Researcher: Which surface does this nanobody cover? Its target is a bacterial protein annotated as DNA polymerase subunit beta.

Target: MTAAASVTKFGLPADVVMRLCAVFAGWPEITGVLLYGSRAKGTWRKASDIDLCLQADTLGVRDLLRIEGEIDDLLLPWKVDLSLWHQIEEEDLRGHIRRVAVELCPSDILAG

Starting nanobody: EVQLVESGGGLVQAGGSLRLSCVASGIISRGSLIAWYRQPPGNERDWVATILRGYTESADSVKGRFTVSRDNAKNTLYLQMNSLEPEDTATYYCWDERSKIWGQGTLVTVSS

Backbone model:
């Protein structure tokens, strides 16, 4: 999993975080990548999922499936759970994200 | 197809400096993540530094001593290595995330 002695962000190697952000940087419609769940709260375990919510008002389910395919090509050992902020209707989830979410990717990476 | 060619390695005394180059040939996406890794003798390959759209990140062990930069016009990635230590002795590899291609490596030997 960790092939290098590297800085850890949210319990993840920094090079892994960069590789995830490179996928999103390829999509100009994505203006933000919000990390939530246990990794955002600092309660993560080694095998914890990577829960991400994309700020991308013009993207839909077909785009999400394509992004998921690109993430699959990274061959990461964690499950990455993707959602679109504007498509989340469940209020408990929206409330959780509002309370805990942090930006995974610096905005200057996303400004393509 | 993409090819990566590293150069600039050699023998240097502790405290010295070297600049490595990684020249890409073929078609490289402008938003592609490109990184430096190193493999010390008898050890596994370790992440050193990454550049994505001008944003850079580096391993704690080299932070403040190594700087990665990119010349898009020459399709070249650089690793400026300062204050070299014997522990920096390794074969240094360039990696292109999109194409999943490694360069051939360039050997850096730091003597005391």
């Amino acid at each position: 999993m960790t092939a290098a002695a590297s800085v850890t962000k949210f319990g993840l190697p920094a090079d892994v975080v960069m590789r995830l952000c490179a996928v999103f940087a390829g999509w100009p419609e994505i203006t933000g990548v919000l990390l939530y769940g246990s990794r955002a709260k600092g309660t993560w375990r080694k095998a914890s999922d990577i829960d991400l919510c994309l700020q991308a008002d013009t993207l839909g389910v077909r785009d999400l499936l394509r992004i998921e395919g690109e993430i699959d090509d990274l061959l990461l050992p964690w499950k990455v759970d993707l959602s679109l902020w504007h498509q989340i209707e469940e209020e408990d989830l929206r409330g959780h994200i509002r309370r805990v979410a942090v930006e995974l990717c610096p905005s200057d990476i996303l400004a393509g | 197809e993409v090819q990566l060619v590293e150069s600039g390695g050699g023998l240097v005394q502790a405290g010295g400096s070297l600049r490595l180059s990684c020249v890409a040939s073929g078609i490289i996406s402008r938003g592609s993540l490109i990184a430096w890794y190193r493999q010390p003798p008898g050890n596994e390959r370790d992440w050193v530094a990454t550049i994505l759209r001008g944003y850079t990140e580096s391993a704690d062990s080299v932070k403040g001593r190594f700087t990665v930069s990119r010349d898009n016009a020459k399709n070249t990635l650089y690793l400026q290595m300062n204050s070299l230590e014997p522990e920096d002795t390794a074969t240094y590899y360039c990696w292109d995330e999109r194409s999943k291609i490694w360069g051939q490596g360039t050997l850096v030997t730091v003597s005391s």

Modeller: A largely helical patch around the target's Met18, Arg19, Ala22 and Ile109. Numbering is sequential along each chain. All structures, and all verdicts on binding, are computed rather than measured.

Researcher: The binder's Leu33, in CDR1, touches target Met18, Arg19 and Ala22; its Tyr55, in CDR2, touches Met18, Pro106 and Ile109. Would L33W/Y55V strengthen the grip?

Modeller: No, the predicted grip weakens. Trp33 keeps only Ala22, Val55 keeps only Ile109, and binder Glu97 stops packing against Arg19. Lost coverage probably matters, but either replacement could be responsible.

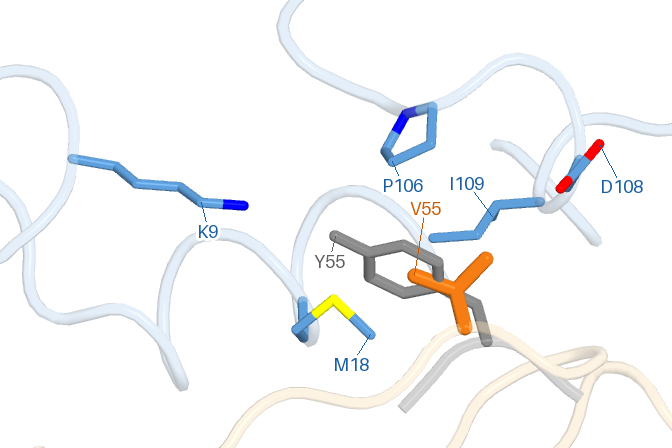
Y55V near target Met18, Pro106 and Ile109, with the old side chain gray, the new orange and target residues blue. Each close-up shows one of several predicted models, with close polar atoms joined by dashes; the text follows the consensus of the predictions, so the two can differ.

Researcher: Binder Arg53, in CDR2, rests against target Ala25 and hydrogen-bonds to its backbone. What would you expect from R53F?

Modeller: Probably weaker binding. The model cannot place Phe53 reliably, but its side chain could not supply that hydrogen bond.

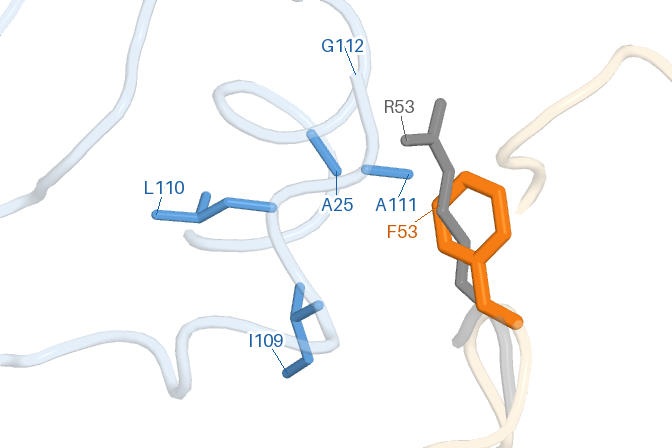
R53F near target Ala25 and Ile109.

Researcher: Would Y55P, replacing the ring that lies on target Met18, Pro106 and Ile109, be preferred over the running best?

Modeller: No, it is predicted to bind far worse, with no dependable pose. Proline removes the aromatic surface and may distort the loop.

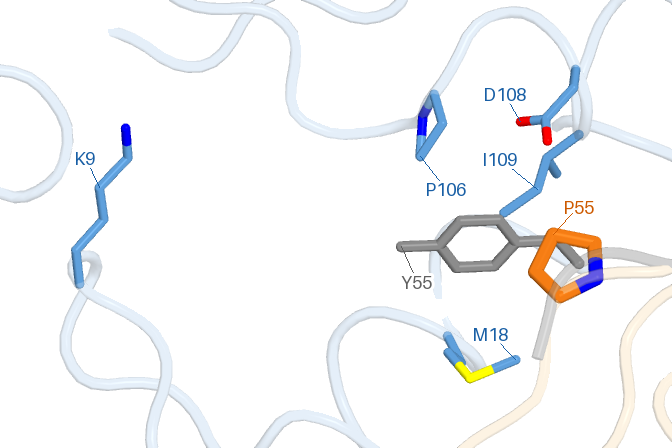
Y55P near target Met18, Pro106 and Ile109.

Researcher: Binder Leu52, in CDR2, touches target Cys21, Ala22 and Ile109, sharing the last with Tyr55. Would L52D/Y55D tighten the hold?

Modeller: No, modelled binding falls sharply, and no clear pose emerges. Two carboxylates are probably costly to bury against this mostly nonpolar patch.

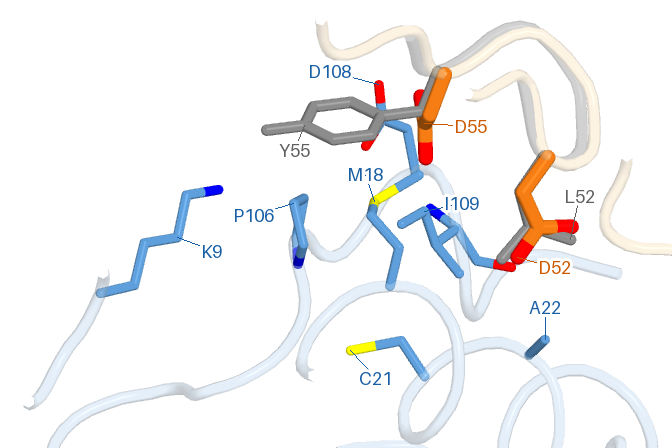
L52D/Y55D laid onto the earlier pose, near target Met18, Cys21, Ala22 and Ile109.

Researcher: Binder Ala59, in CDR2, has no consistent target contact. What might A59W do to binding?

Modeller: Probably nothing. Trp59 touches target Ala4 and Ser6 and hydrogen-bonds to the Ala4 backbone, but contacts near a potentially mobile chain end may be worth little. The starting design remains the running best.

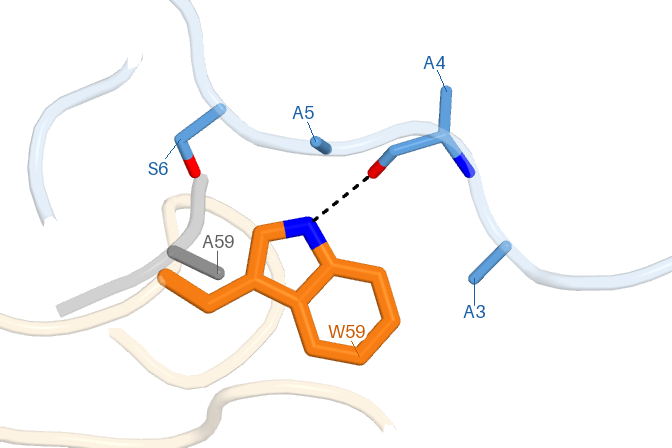
A59W near target Ala4 and Ser6.

Researcher: Would Y55H, another replacement of the tyrosine on target Met18, Pro106 and Ile109, beat the running best?

Modeller: Yes, it is predicted to bind better and is carried forward. His55 keeps those partners and adds packing and a hydrogen bond with target Asp108, while binder Leu52 gains Met18. A compact polar ring seems to suit a nonpolar patch with an acidic edge.

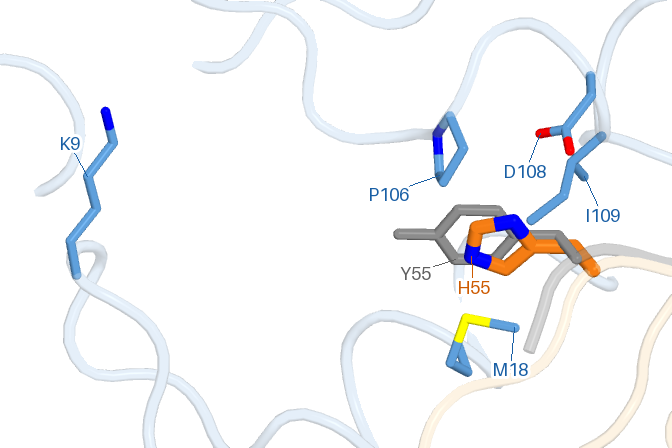
Y55H near target Met18, Pro106, Asp108 and Ile109.

Researcher: Binder Leu33 lies against target Met18, Arg19 and Ala22. Would L33I strengthen binding?

Modeller: No, computed binding weakens. Ile33 keeps the same partners, and contacts appear elsewhere with target Pro28, Asp73 and Leu74, but binder Leu52 loses Met18. Branching nearer the backbone may shift how the binder sits.

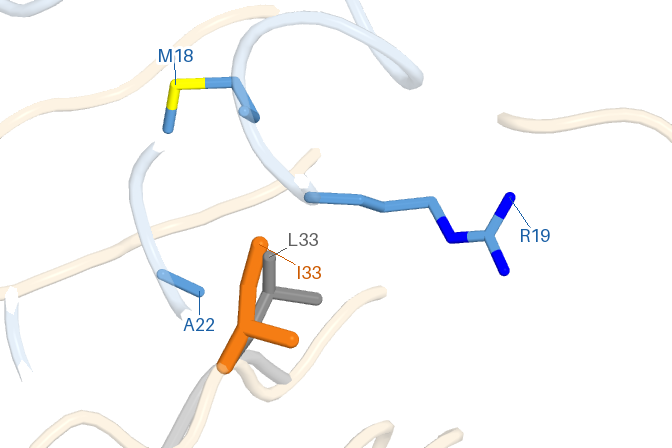
L33I near target Met18, Arg19 and Ala22.

Researcher: Binder Leu52 now touches target Met18, Ala22 and Ile109. What do you expect of L52R?

Modeller: Probably much weaker binding. The pose is uncertain, but a long, charged side chain plausibly fits poorly among those hydrophobic neighbours.

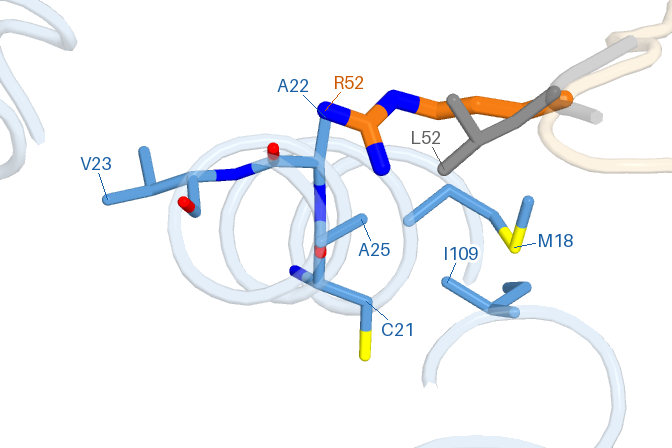
L52R laid onto the earlier pose, near target Met18, Ala22 and Ile109.

Researcher: Binder His55 bonds to target Asp108, and Glu97, in CDR3, forms a salt bridge with target Arg19. Would H55G/E97D be preferred?

Modeller: No, the running best is predicted to bind far better, and the variant has no reliable placement. Glycine removes the ring and aspartate shortens the acid's reach; this trial cannot separate their effects.

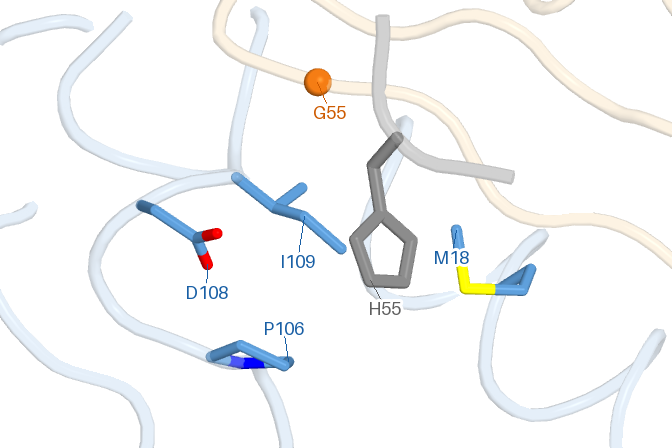
H55G near target Met18, Pro106, Asp108 and Ile109.

Researcher: Binder Ser29, in CDR1, makes no lasting contact, while Arg53 holds target Ala25. Would S29D/R53K improve the grip?

Modeller: Yes, predicted binding strengthens, and both replacements are kept. Lys53 retains the Ala25 contacts and adds target Ile109, while binder framework Tyr37 gains a hydrogen bond to target Asp15. Asp29 finds no regular partner, yet neither replacement can be credited alone.

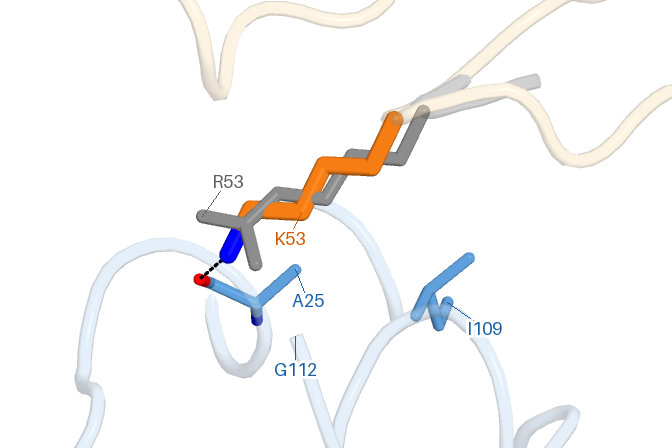
R53K near target Ala25 and Ile109.

Researcher: Binder Gly31, in CDR1, has no stable contact, whereas Leu52 meets target Met18, Ala22 and Ile109. What would G31T/L52Q do?

Modeller: Probably weaken binding. The nanobody sits differently: Thr31 hydrogen-bonds to target Asp81, and Gln52 bonds to the Leu82 backbone and touches Ser83. These polar contacts apparently fail to make up for the original packing.

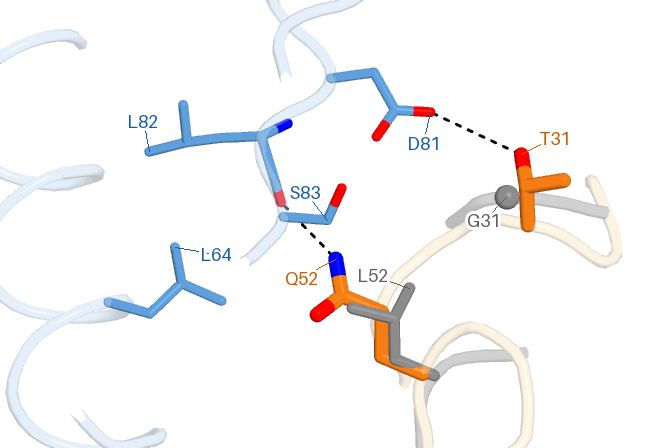
G31T/L52Q near target Asp81, Leu82 and Ser83, with the old binder laid onto the new pose.

Researcher: Would L33E, replacing the leucine on target Met18, Arg19 and Ala22, be favored over the running best?

Modeller: No, it is expected to bind far worse, and its pose is unresolved. Any attraction to Arg19 is probably outweighed by placing a charge against Met18 and Ala22.

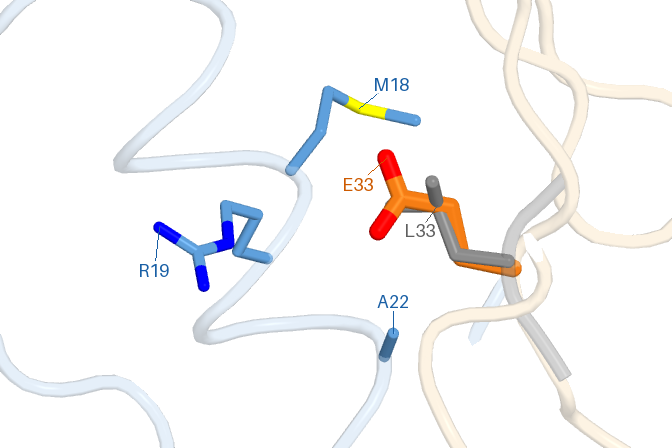
L33E near target Met18, Arg19 and Ala22.

Researcher: Binder Gly31 still lacks a regular partner. Would G31M strengthen the hold?

Modeller: No, modelled binding stays roughly where it is, so glycine remains. Met31 finds no partner either. Binder Lys53 leaves target Ala25 and bonds to the Ile109 backbone, perhaps an even trade.

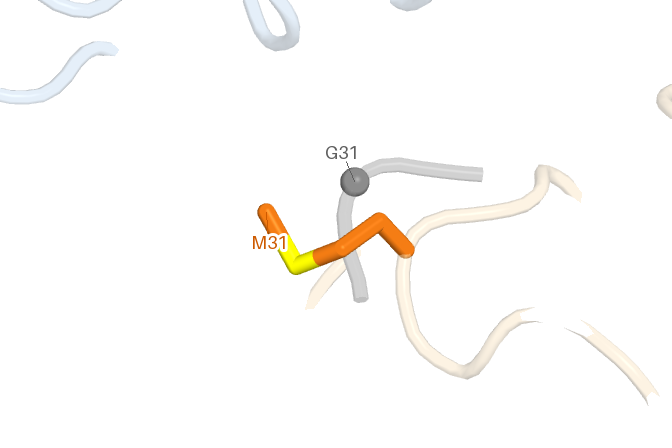
G31M, with no target residue close enough to draw.

Researcher: The neighbouring Ser32 also makes no consistent target contact. What, if anything, would S32G do?

Modeller: Probably strengthen binding, so it joins the running best. Gly32 has no steady partner itself, but binder Leu52 regains target Cys21. Glycine may let the loop settle more favorably, though the contacts do not establish that.

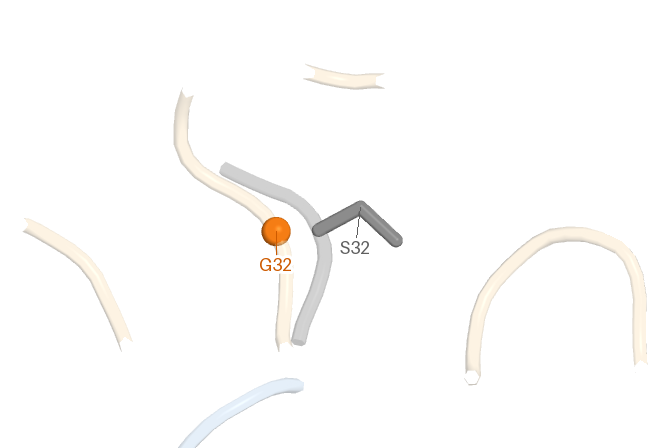
S32G, with no target residue close enough to draw.

Researcher: Binder Lys53 touches target Ala25 and Ile109, bonding to the Ala25 backbone. Would the reversal K53R be preferred?

Modeller: No, neither is predicted to bind better, and lysine stays. Arg53 bonds to both residues' backbones but packs only against Ala25. Either donor seems adequate, which cautions against crediting the earlier gain to lysine.

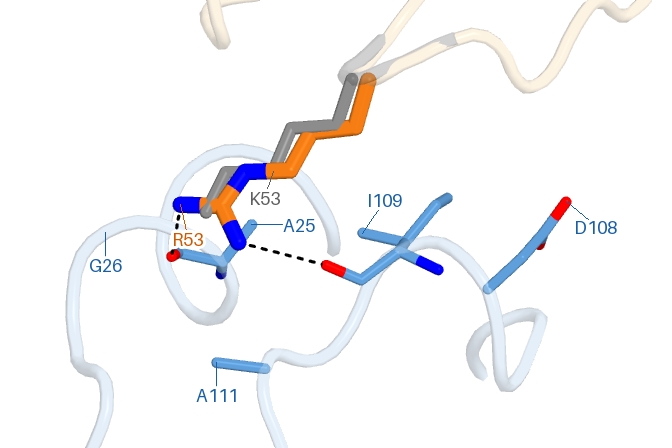
K53R near target Ala25 and Ile109.

Researcher: With Gly32 beside it, binder Leu33 still touches target Met18, Arg19 and Ala22. Would L33I strengthen this design's grip?

Modeller: No, the computed grip is far weaker. Ile33 again keeps its partners, and contacts with target Asp73 and Leu74 reappear elsewhere, but binder Leu52 loses Cys21 and Glu97 no longer packs against Arg19. Both isoleucine trials suggest that shape here affects the wider interface.

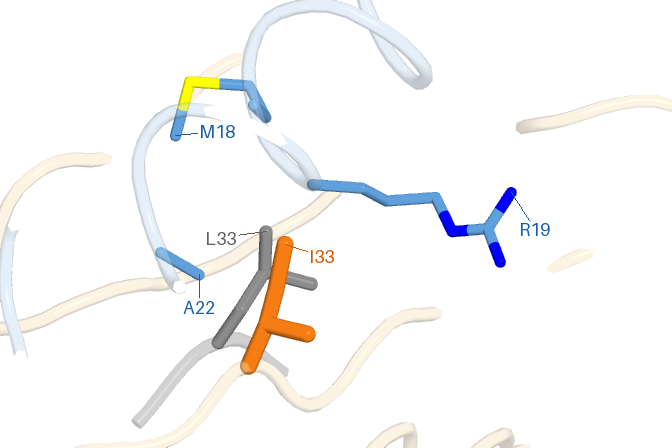
L33I near target Met18, Arg19 and Ala22.

Researcher: What would you expect from K53L, replacing the lysine that bonds to target Ala25 and touches Ile109?

Modeller: Probably weaker binding. Leu53 keeps Ile109 but loses Ala25 entirely. Like phenylalanine, it lacks a side-chain donor and a positive charge, which may explain both results.

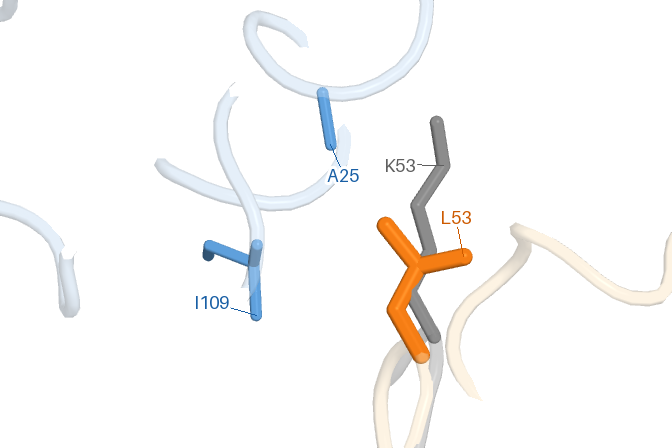
K53L near target Ala25 and Ile109.

Researcher: Binder His55 touches target Met18, Pro106 and Ile109 and bonds to Asp108. Would H55L be preferred?

Modeller: No, the running best is predicted to bind better. Leu55 keeps the nonpolar partners but loses Asp108. Elsewhere in the binder, Tyr37 loses target Asp15, Leu52 loses Met18, Lys53 moves its bond to Ile109, and Asp60 gains Ser6. Hydrophobic contact alone seems unable to match histidine.

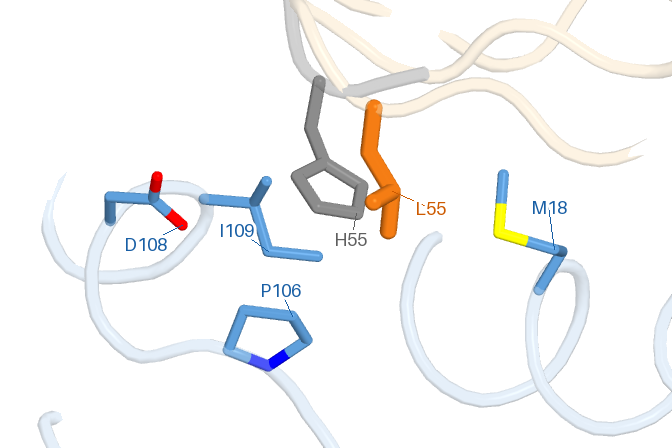
H55L near target Met18, Pro106, Asp108 and Ile109.

Researcher: Which design is best overall?

Modeller: The one carrying S29D/S32G/R53K/Y55H. It is predicted to bind far better than the start, with a confidently modelled interface.

Final nanobody: EVQLVESGGGLVQAGGSLRLSCVASGIIDRGGLIAWYRQPPGNERDWVATILKGHTESADSVKGRFTVSRDNAKNTLYLQMNSLEPEDTATYYCWDERSKIWGQGTLVTVSS

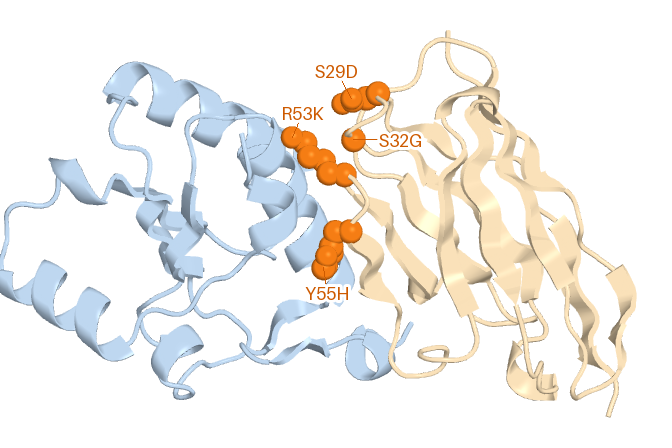
The final complex, with the target pale blue, the binder pale orange and side chains that differ from the start as orange spheres.

Researcher: What does this target want from a binder?

Modeller: The predictions favor leucines at binder positions 33 and 52, covering target Met18, Cys21, Ala22 and Ile109 between them. Around that hydrophobic centre, they favor histidine at 55, which packs while bonding to target Asp108, and lysine or arginine at 53 to reach the target's backbone. Glycine at 32 appears to help indirectly. Binder Tyr37 and Trp47 against target Asp15, and binder Glu97 against Arg19, also feature, though none is varied alone.

They disfavor charge at 33 or 52, isoleucine at 33, nonpolar side chains at 53, and losing the aromatic ring at 55. Extra peripheral contacts do not by themselves improve predicted binding, so preserving the central fit comes first.